# Side-chain swaps in a nanobody directed at a SUI1 domain

The target was a SUI1 domain-containing protein from Spirochaetota: MKKNNNDEIVFSYTMGEPLKKFNENSNKNPKYLSPDDFVRIRLEKNNRGGKLVTTIFGFKEGVDIETLCSDLKKRCGSGGTVKEDHIEIQGDKKDIIEKYLIEKGFKVKKI

The starting binder was a nanobody of 112 residues: EVQLVESGGGLVQAGGSLRLSCVASGITISDAWMAWYRQPPGNERDWVATITDSGTYYADSVKGRFTVSRDNAKNTLYLQMNSLEPEDTATYYCWDADNNIWGQGTLVTVSS

A model of the two together, with the target as the first chain:
Amino acid sequence: MKKNNNDEIVFSYTMGEPLKKFNENSNKNPKYLSPDDFVRIRLEKNNRGGKLVTTIFGFKEGVDIETLCSDLKKRCGSGGTVKEDHIEIQGDKKDIIEKYLIEKGFKVKKI
Amino acid sequence: EVQLVESGGGLVQAGGSLRLSCVASGITISDAWMAWYRQPPGNERDWVATITDSGTYYADSVKGRFTVSRDNAKNTLYLQMNSLEPEDTATYYCWDADNNIWGQGTLVTVSS
């Protein structure tokens, strides 16, 4: 097998498998779609005047976002949850999350 | 045929400097997300630095000592390494995130 032993570290959350573009047919929430191969980070408020959440979305199919969320919560020192197709981390954590995702080999845009 | 070829590694004393080069062929890297990783002997490959279309990012262990850059005319990515420490001893790899292509690596050994 020609894969490097360390591919899994750089792409920890892909498990070394070829990725498909995020679900062309199964995710119907356009708010959390990414038109390209970038994972997107967006600061949002929950409800009117609610608390800030940092939302991460645009993952390709096959990315283990449950494990990624757990690690992001630890890195950020914040609560967070996985939704159907995106991660929410409490607070404004865009810069910490951006750096962490870049370290892990994701292409990332803050929007 | 797409290739990334690293060079510039070698033996250097602690406190010294080296500049690594990564020459790309078969692709253009001018706006690509490019990175340097390193693998210390007997250890996992660690992230060092990333250059994007709009910025640069560094691991905490190298920030302030290492600089990633590129020369679009030469289609070449660089890693300037200053104030080298023995813990920087590793094989350094260039990575093109856009195409998921790795170079073969260049060995840097930092003696105390």

Residues are numbered sequentially along each chain, not by an antibody scheme. All structures and binding effects are model predictions, and experiments might show something different.

The site centered on a target helix carrying Glu98, Lys99, Ile102 and Glu103, and on the stretch from Gly105 to Val108 beyond it. The binder's Trp33, Trp47, Thr50 and Tyr57 gathered around target Ile102, while its Asp60 and Asp98 formed salt bridges with target Lys99 and Lys107, respectively. Each trial made several swaps in the best binder so far, called the reference, which at first was the starting design.

Trial 1. The swaps were Tyr57 to Glu and Tyr58 to Met in CDR2, and Asp98 to Leu in CDR3. Tyr57 had hydrogen-bonded to target Glu98 and lain against it and Ile102. Tyr58 had made a backbone hydrogen bond to target Lys99, and Asp98 had paired with target Lys107. Our calculations indicated that the swaps strongly disfavored complex formation, and they were dropped. No reliable binding arrangement emerged. Glu57 may have been repelled by target Glu98, and leucine could not keep the salt bridge.

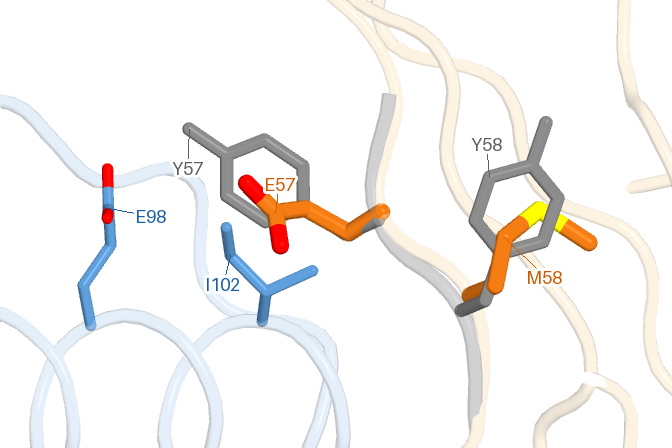
Tyr57 to Glu and Tyr58 to Met, overlaid on the reference pose near target Glu98 and Ile102, with old side chains gray, new ones orange and target residues blue. In every panel, a dashed line is a polar contact in that particular model; the text goes by what most predictions agree on, which may be fewer bonds.

Trial 2. Ala97 and Asn99, both in CDR3, were each swapped to Arg. Ala97 had only grazed target Lys107, and Asn99 had no regular partner. The resulting binder was predicted to outbind the reference and took its place. Arg97 formed a salt bridge with target Asp37, hydrogen-bonded to the backbone of target Gly105 and lay along target Lys107, whereas Arg99 found no lasting contact. The pose shifted, separating the binder's Tyr37 and Trp102 from target Val10, and its Trp95 from target Phe11. Arg97 probably supplied the gain, its long chain carrying a charged hydrogen-bond donor to partners beyond alanine's reach, although it was not tested alone.

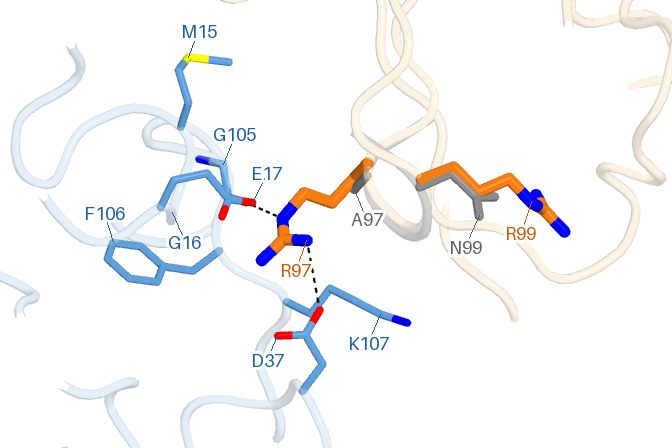
Ala97 to Arg and Asn99 to Arg, with target Asp37, Gly105 and Lys107.

Trial 3. Two CDR3 swaps followed, Trp95 to Thr and Arg97 to Asp. Trp95 had rested against target Met15 and Gly105, and Arg97 had linked target Asp37, Gly105 and Lys107. This binder was predicted to engage the target far less tightly than the reference and was set aside. Its placement was uncertain. Threonine offers little of an indole ring's surface, and Asp97 would have brought a negative charge toward target Asp37.

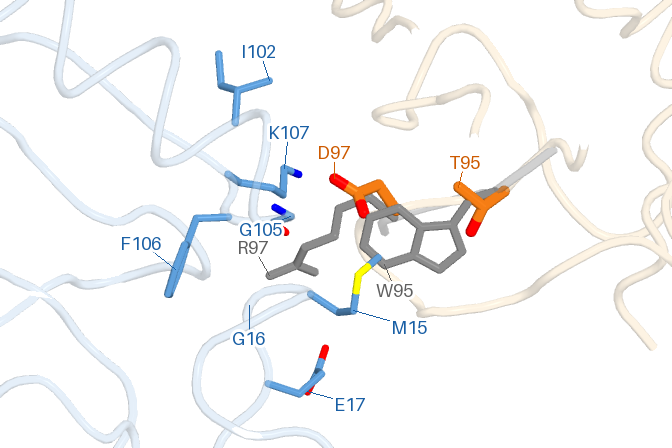
Arg97 to Asp and Trp95 to Thr, overlaid on the reference pose near target Met15, Gly105 and Lys107.

Trial 4. The swaps were Asp31 to Gly, Tyr57 to Ser and Arg97 to Met. Asp31, in CDR1, had no steady partner; Tyr57 had touched target Glu98 and Ile102, and Arg97 had paired with target Asp37. The calculations indicated that this combination greatly disfavored the complex, so the reference stood. No pose could be trusted. Serine keeps a hydroxyl without tyrosine's reach, and methionine keeps a long chain without arginine's charge, so both contacts may have suffered.

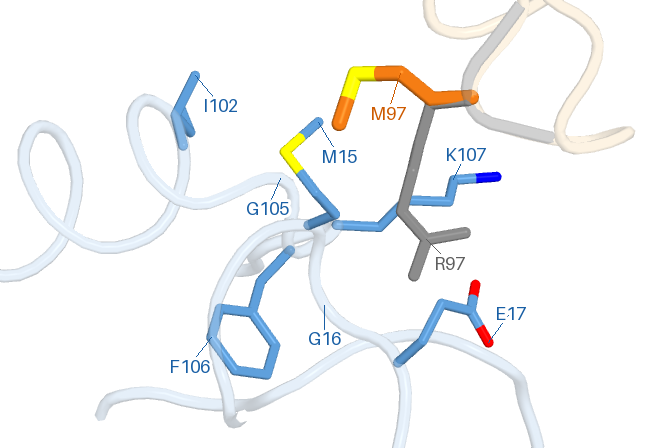
Arg97 to Met, overlaid on the reference pose near target Met15, Gly105 and Lys107.

Trial 5. Thr50 in CDR2, which had touched target Ile102, was swapped to Val, and Arg97, the partner of target Asp37 and Gly105, to Gly. The variant was predicted to underperform the reference by a wide margin and was discarded. It took no well-defined position on the target. Valine is close to threonine in shape, so suspicion fell mainly on glycine, which removed the whole arginine side chain and may have loosened CDR3.

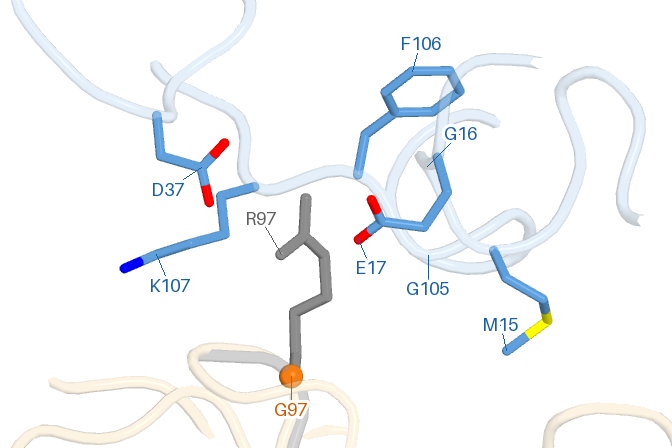
Arg97 to Gly, overlaid on the reference pose near target Asp37, Gly105 and Lys107.

Trial 6. The swaps were Tyr58 to Arg, Arg97 to Lys and Asp98 to Ala. The old residues had bonded to target Lys99, Asp37 and Lys107, respectively. In the model, the variant engaged the target much less tightly than the reference, which was retained. The complex was poorly defined. Together the swaps added positive charge to a surface facing target lysines, and Lys97 may not have reproduced arginine's hydrogen bonding.

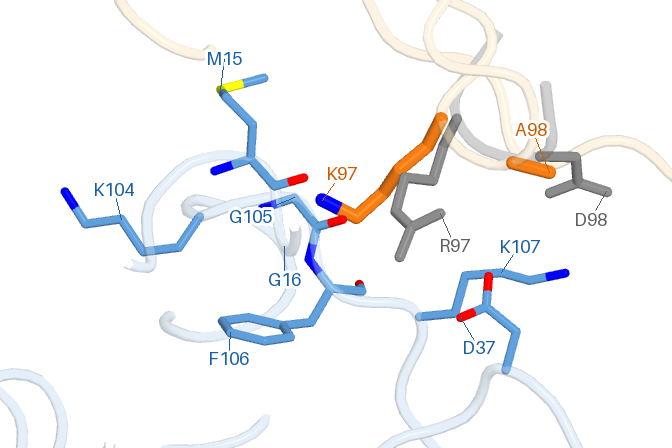
Arg97 to Lys and Asp98 to Ala, overlaid on the reference pose near target Asp37, Gly105 and Lys107.

Trial 7. Trp33 was swapped to Tyr and Arg97 to Phe. Trp33, in CDR1, had nestled against target Phe38, Ile102, Lys107 and Val108, while Arg97 had bonded to target Asp37 and Gly105. Our calculations indicated that the pair strongly disfavored association, and neither swap was kept. No dependable pose was found. Tyrosine might cover the largely hydrophobic patch less fully, and phenylalanine could make neither of arginine's polar bonds.

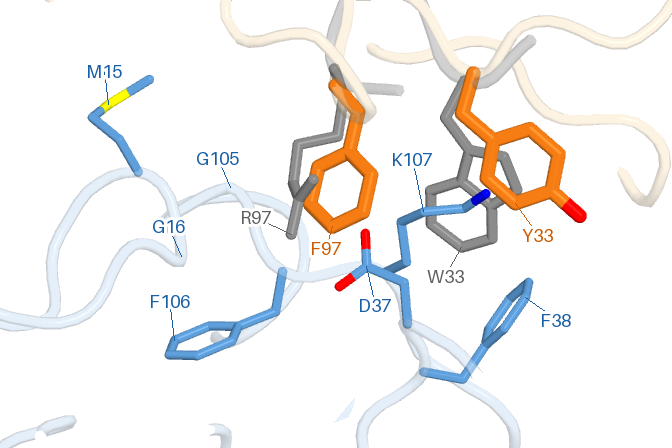
Arg97 to Phe and Trp33 to Tyr, overlaid on the reference pose near target Asp37, Phe38 and Lys107.

Trial 8. Thr28 and Ala32 in CDR1 and Gly55 in CDR2 were each swapped to Ser. None had touched the target consistently. This binder was predicted to outbind the reference and became the new one. The serines made no steady contacts either, but the pose shifted. The binder's Trp95 now met target Phe11 again, its Trp102 touched target Asn6, and its Tyr37 hydrogen-bonded to the backbone of target Glu103. Arg97 kept its partners while lying near the like-charged target Lys60. The contacts did not explain how the serines helped; an indirect effect on loop shape was possible.

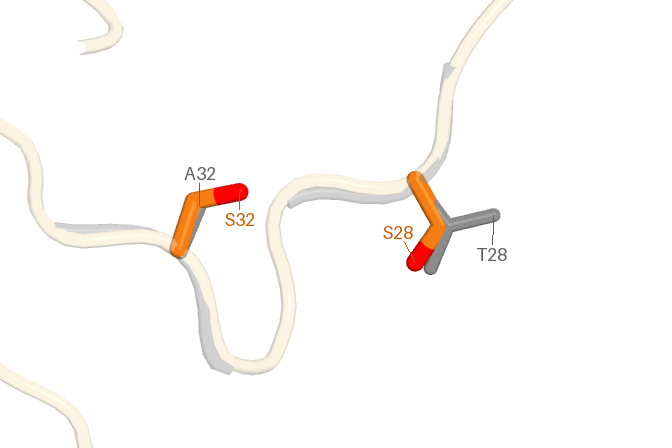
Thr28 to Ser and Ala32 to Ser, with the earlier binder overlaid on the variant's pose and no target residue near enough to draw.

Trial 9. The swaps were Trp33 to Ile, Tyr57 to Met and Tyr58 to Asn. Trp33 and Tyr57 had both contacted target Ile102, and the backbone of the Tyr58 contact had involved target Lys99. The variant was expected to engage the target far less tightly than the reference and was not carried forward. The model could not place it reliably. Isoleucine and methionine are hydrophobic, but they probably could not replace broad rings or the hydroxyl bond to target Glu98.

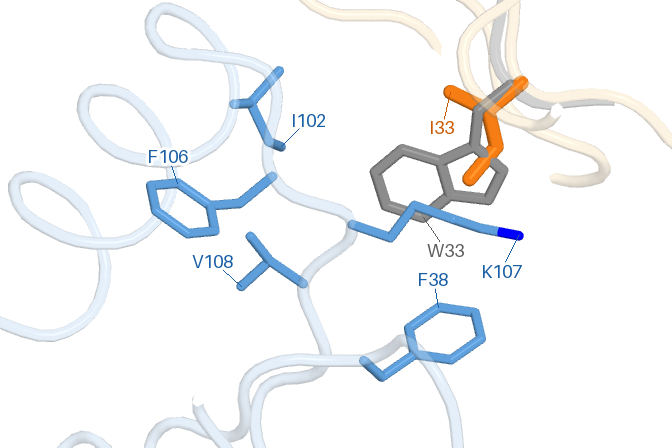
Trp33 to Ile, overlaid on the reference pose near target Phe38, Ile102, Lys107 and Val108.

Trial 10. Thr50 was swapped to Phe, Tyr58 to Leu and Asp98 to Trp. Their target partners had been Ile102, Lys99 and Lys107, respectively. The calculations indicated that these swaps heavily disfavored complex formation, leaving the reference unchanged. The binding geometry was unresolved. Phe50 may have crowded the residues around target Ile102, and Trp98 gave up a salt bridge.

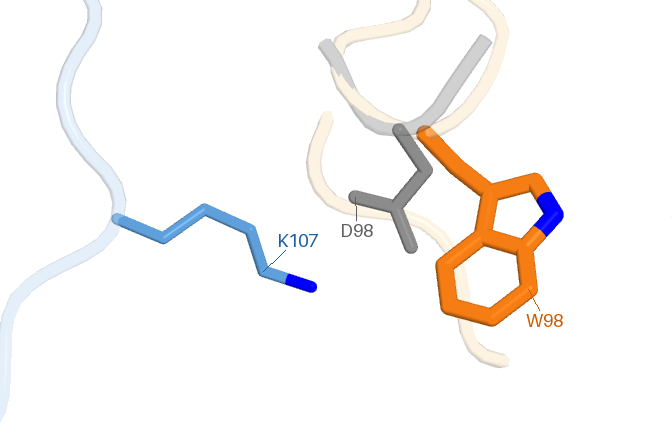
Asp98 to Trp, overlaid on the reference pose beside target Lys107.

Trial 11. The swaps were Tyr57 to Asp, Arg97 to Lys and Asn100 to Leu. Tyr57 had bonded to target Glu98 and Arg97 to target Asp37, while Asn100 in CDR3 had no regular contact. The variant was predicted to fall far short of the reference and was dropped. No convincing pose appeared. As in trial 1, an acid at position 57 would have faced target Glu98, so lysine's own effect remained unclear.

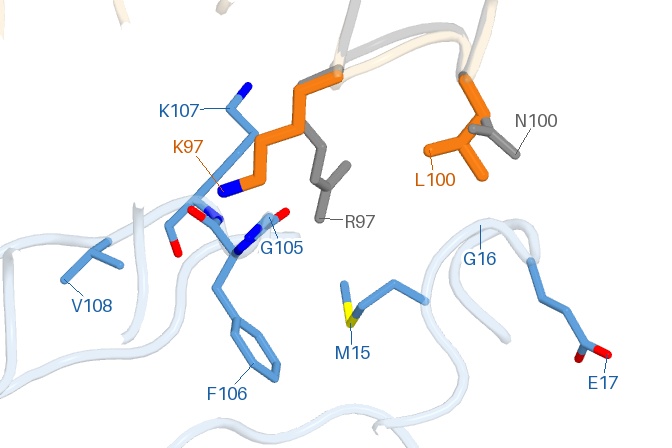
Arg97 to Lys and Asn100 to Leu, overlaid on the reference pose near target Gly105, Lys107 and Val108.

Trial 12. Tyr57, which had contacted target Glu98 and Ile102, was swapped to Ser, and Asp98, the partner of target Lys107, to Thr. This binder was computed to engage the target much less tightly than the reference and was not kept. Its orientation was uncertain even with Arg97 and Trp33 intact. Small neutral hydroxyl groups apparently could not stand in for both the ring and the charge.

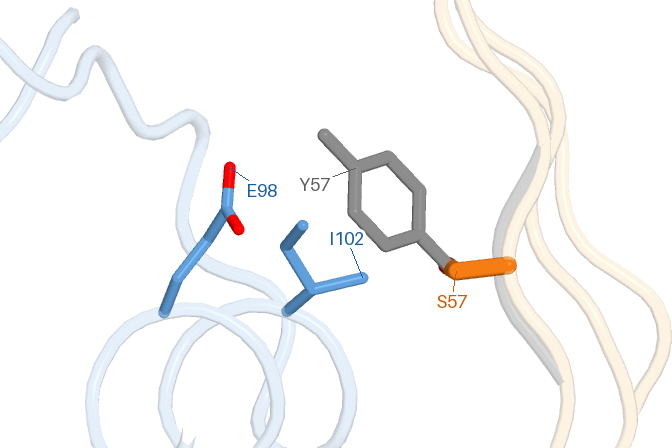
Tyr57 to Ser, overlaid on the reference pose near target Glu98 and Ile102.

Trial 13. The swaps were Trp33 to Phe, Tyr57 to Ser and Arg97 to Trp. Trp33 had covered the patch around target Phe38, Tyr57 had reached target Glu98, and Arg97 had paired with target Asp37. Our calculations indicated that the set strongly disfavored binding, and the reference remained. No reliable complex was obtained. Reduced packing at positions 33 and 57 and the missing charge at 97 could all have contributed.

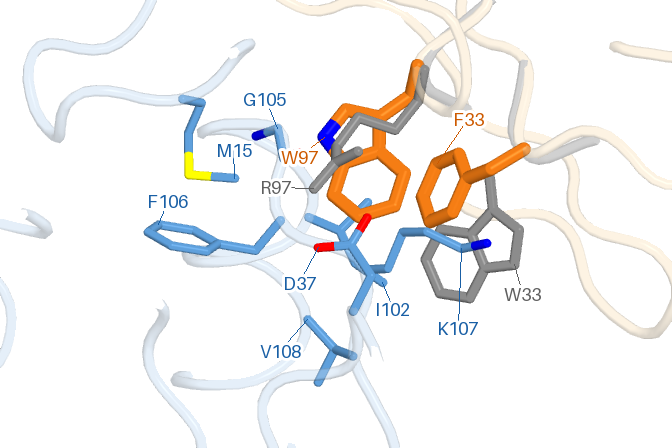
Arg97 to Trp and Trp33 to Phe, overlaid on the reference pose near target Asp37, Ile102 and Lys107.

Trial 14. Ser28, which had no lasting target contact, was swapped back to Thr, and Arg97, bonded to target Asp37 and Gly105, to Ile. The variant was predicted to underperform the reference greatly and was discarded. It had no clearly defined pose. Because Thr28 had been compatible with the complex in trial 2, the short, nonpolar Ile97 was the likelier cause.

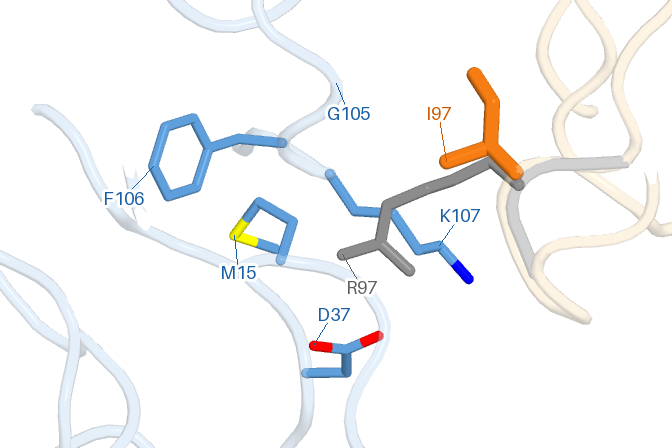
Arg97 to Ile, overlaid on the reference pose near target Asp37, Gly105 and Lys107.

Trial 15. Ser30 in CDR1 was swapped to Ala and Arg97 to Leu. Ser30 had no steady partner, whereas Arg97 had contacted target Asp37, Gly105 and Lys107. The variant was predicted to engage the target far less tightly than the reference and was set aside. It adopted a shifted pose, with Ala30 still making no regular contact. Leu97 lay against target Gly105 and Lys107 but made neither the salt bridge nor the hydrogen bond. The binder's Trp95 gained contact with target Asn6, and its Asn100 hydrogen-bonded to that residue. These additions apparently could not repay the loss of arginine's polar bonds.

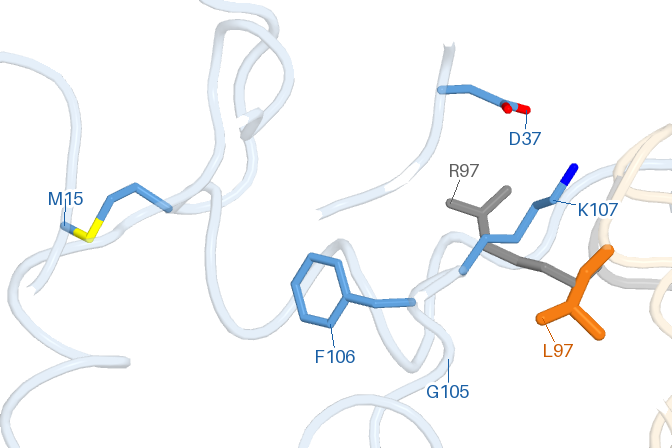
Arg97 to Leu, with target Asp37, Gly105 and Lys107.

Trial 16. Trp33 was swapped to Leu and Tyr57 to Phe. Both had touched target Ile102, with Trp33 also covering target Phe38, Lys107 and Val108, and Tyr57 bonding to target Glu98. The calculations indicated that the pair greatly disfavored complex formation, and the reference was kept. The variant could not be positioned with confidence. Leucine offers less surface than tryptophan and phenylalanine lacks the hydroxyl, and either loss might have been responsible.

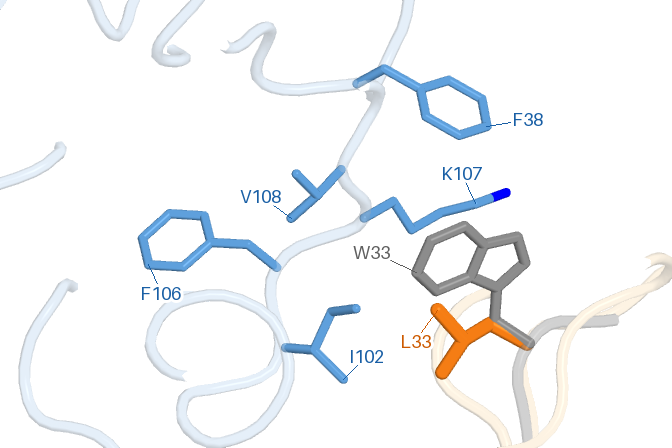
Trp33 to Leu, overlaid on the reference pose near target Phe38, Ile102, Lys107 and Val108.

The best design overall came from trial 8 and carried Ser28, Ser32, Ser55, Arg97 and Arg99. It was predicted to bind far better than the starting nanobody, with a confidently modelled interface.

Its sequence was: EVQLVESGGGLVQAGGSLRLSCVASGISISDSWMAWYRQPPGNERDWVATITDSSTYYADSVKGRFTVSRDNAKNTLYLQMNSLEPEDTATYYCWDRDRNIWGQGTLVTVSS

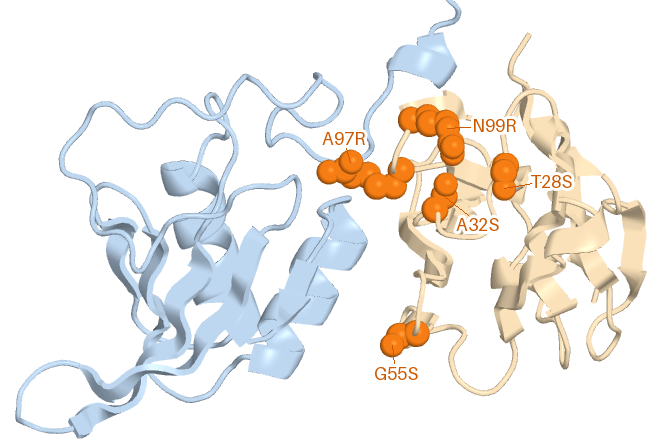
The whole final complex, with the target pale blue, the binder pale orange and side chains that differ from the start as orange spheres.

For this target, the predictions favor a hydrophobic core bordered by matched charges, although swaps made in groups leave each residue's share uncertain. In the core, they favor tryptophan at binder position 33 over target Phe38, Ile102 and Val108, and tyrosine at 57 to cover target Ile102 while bonding to Glu98. The binder's Trp47 and compact Thr50 complete this cluster, and its Trp95 covers target Phe11 and Gly105. At the edges, they favor arginine at binder position 97 for target Asp37 and the Gly105 backbone, and aspartates at binder positions 98 and 60 for target Lys107 and Lys99. Binder Tyr58 adds a backbone hydrogen bond to target Lys99, though neither Asp60 nor Trp47 was varied. The predictions argue against shrinking the aromatic side chains, adding bulk at binder position 50, placing acids opposite target Glu98 or Asp37, and trading salt bridges for nonpolar contact.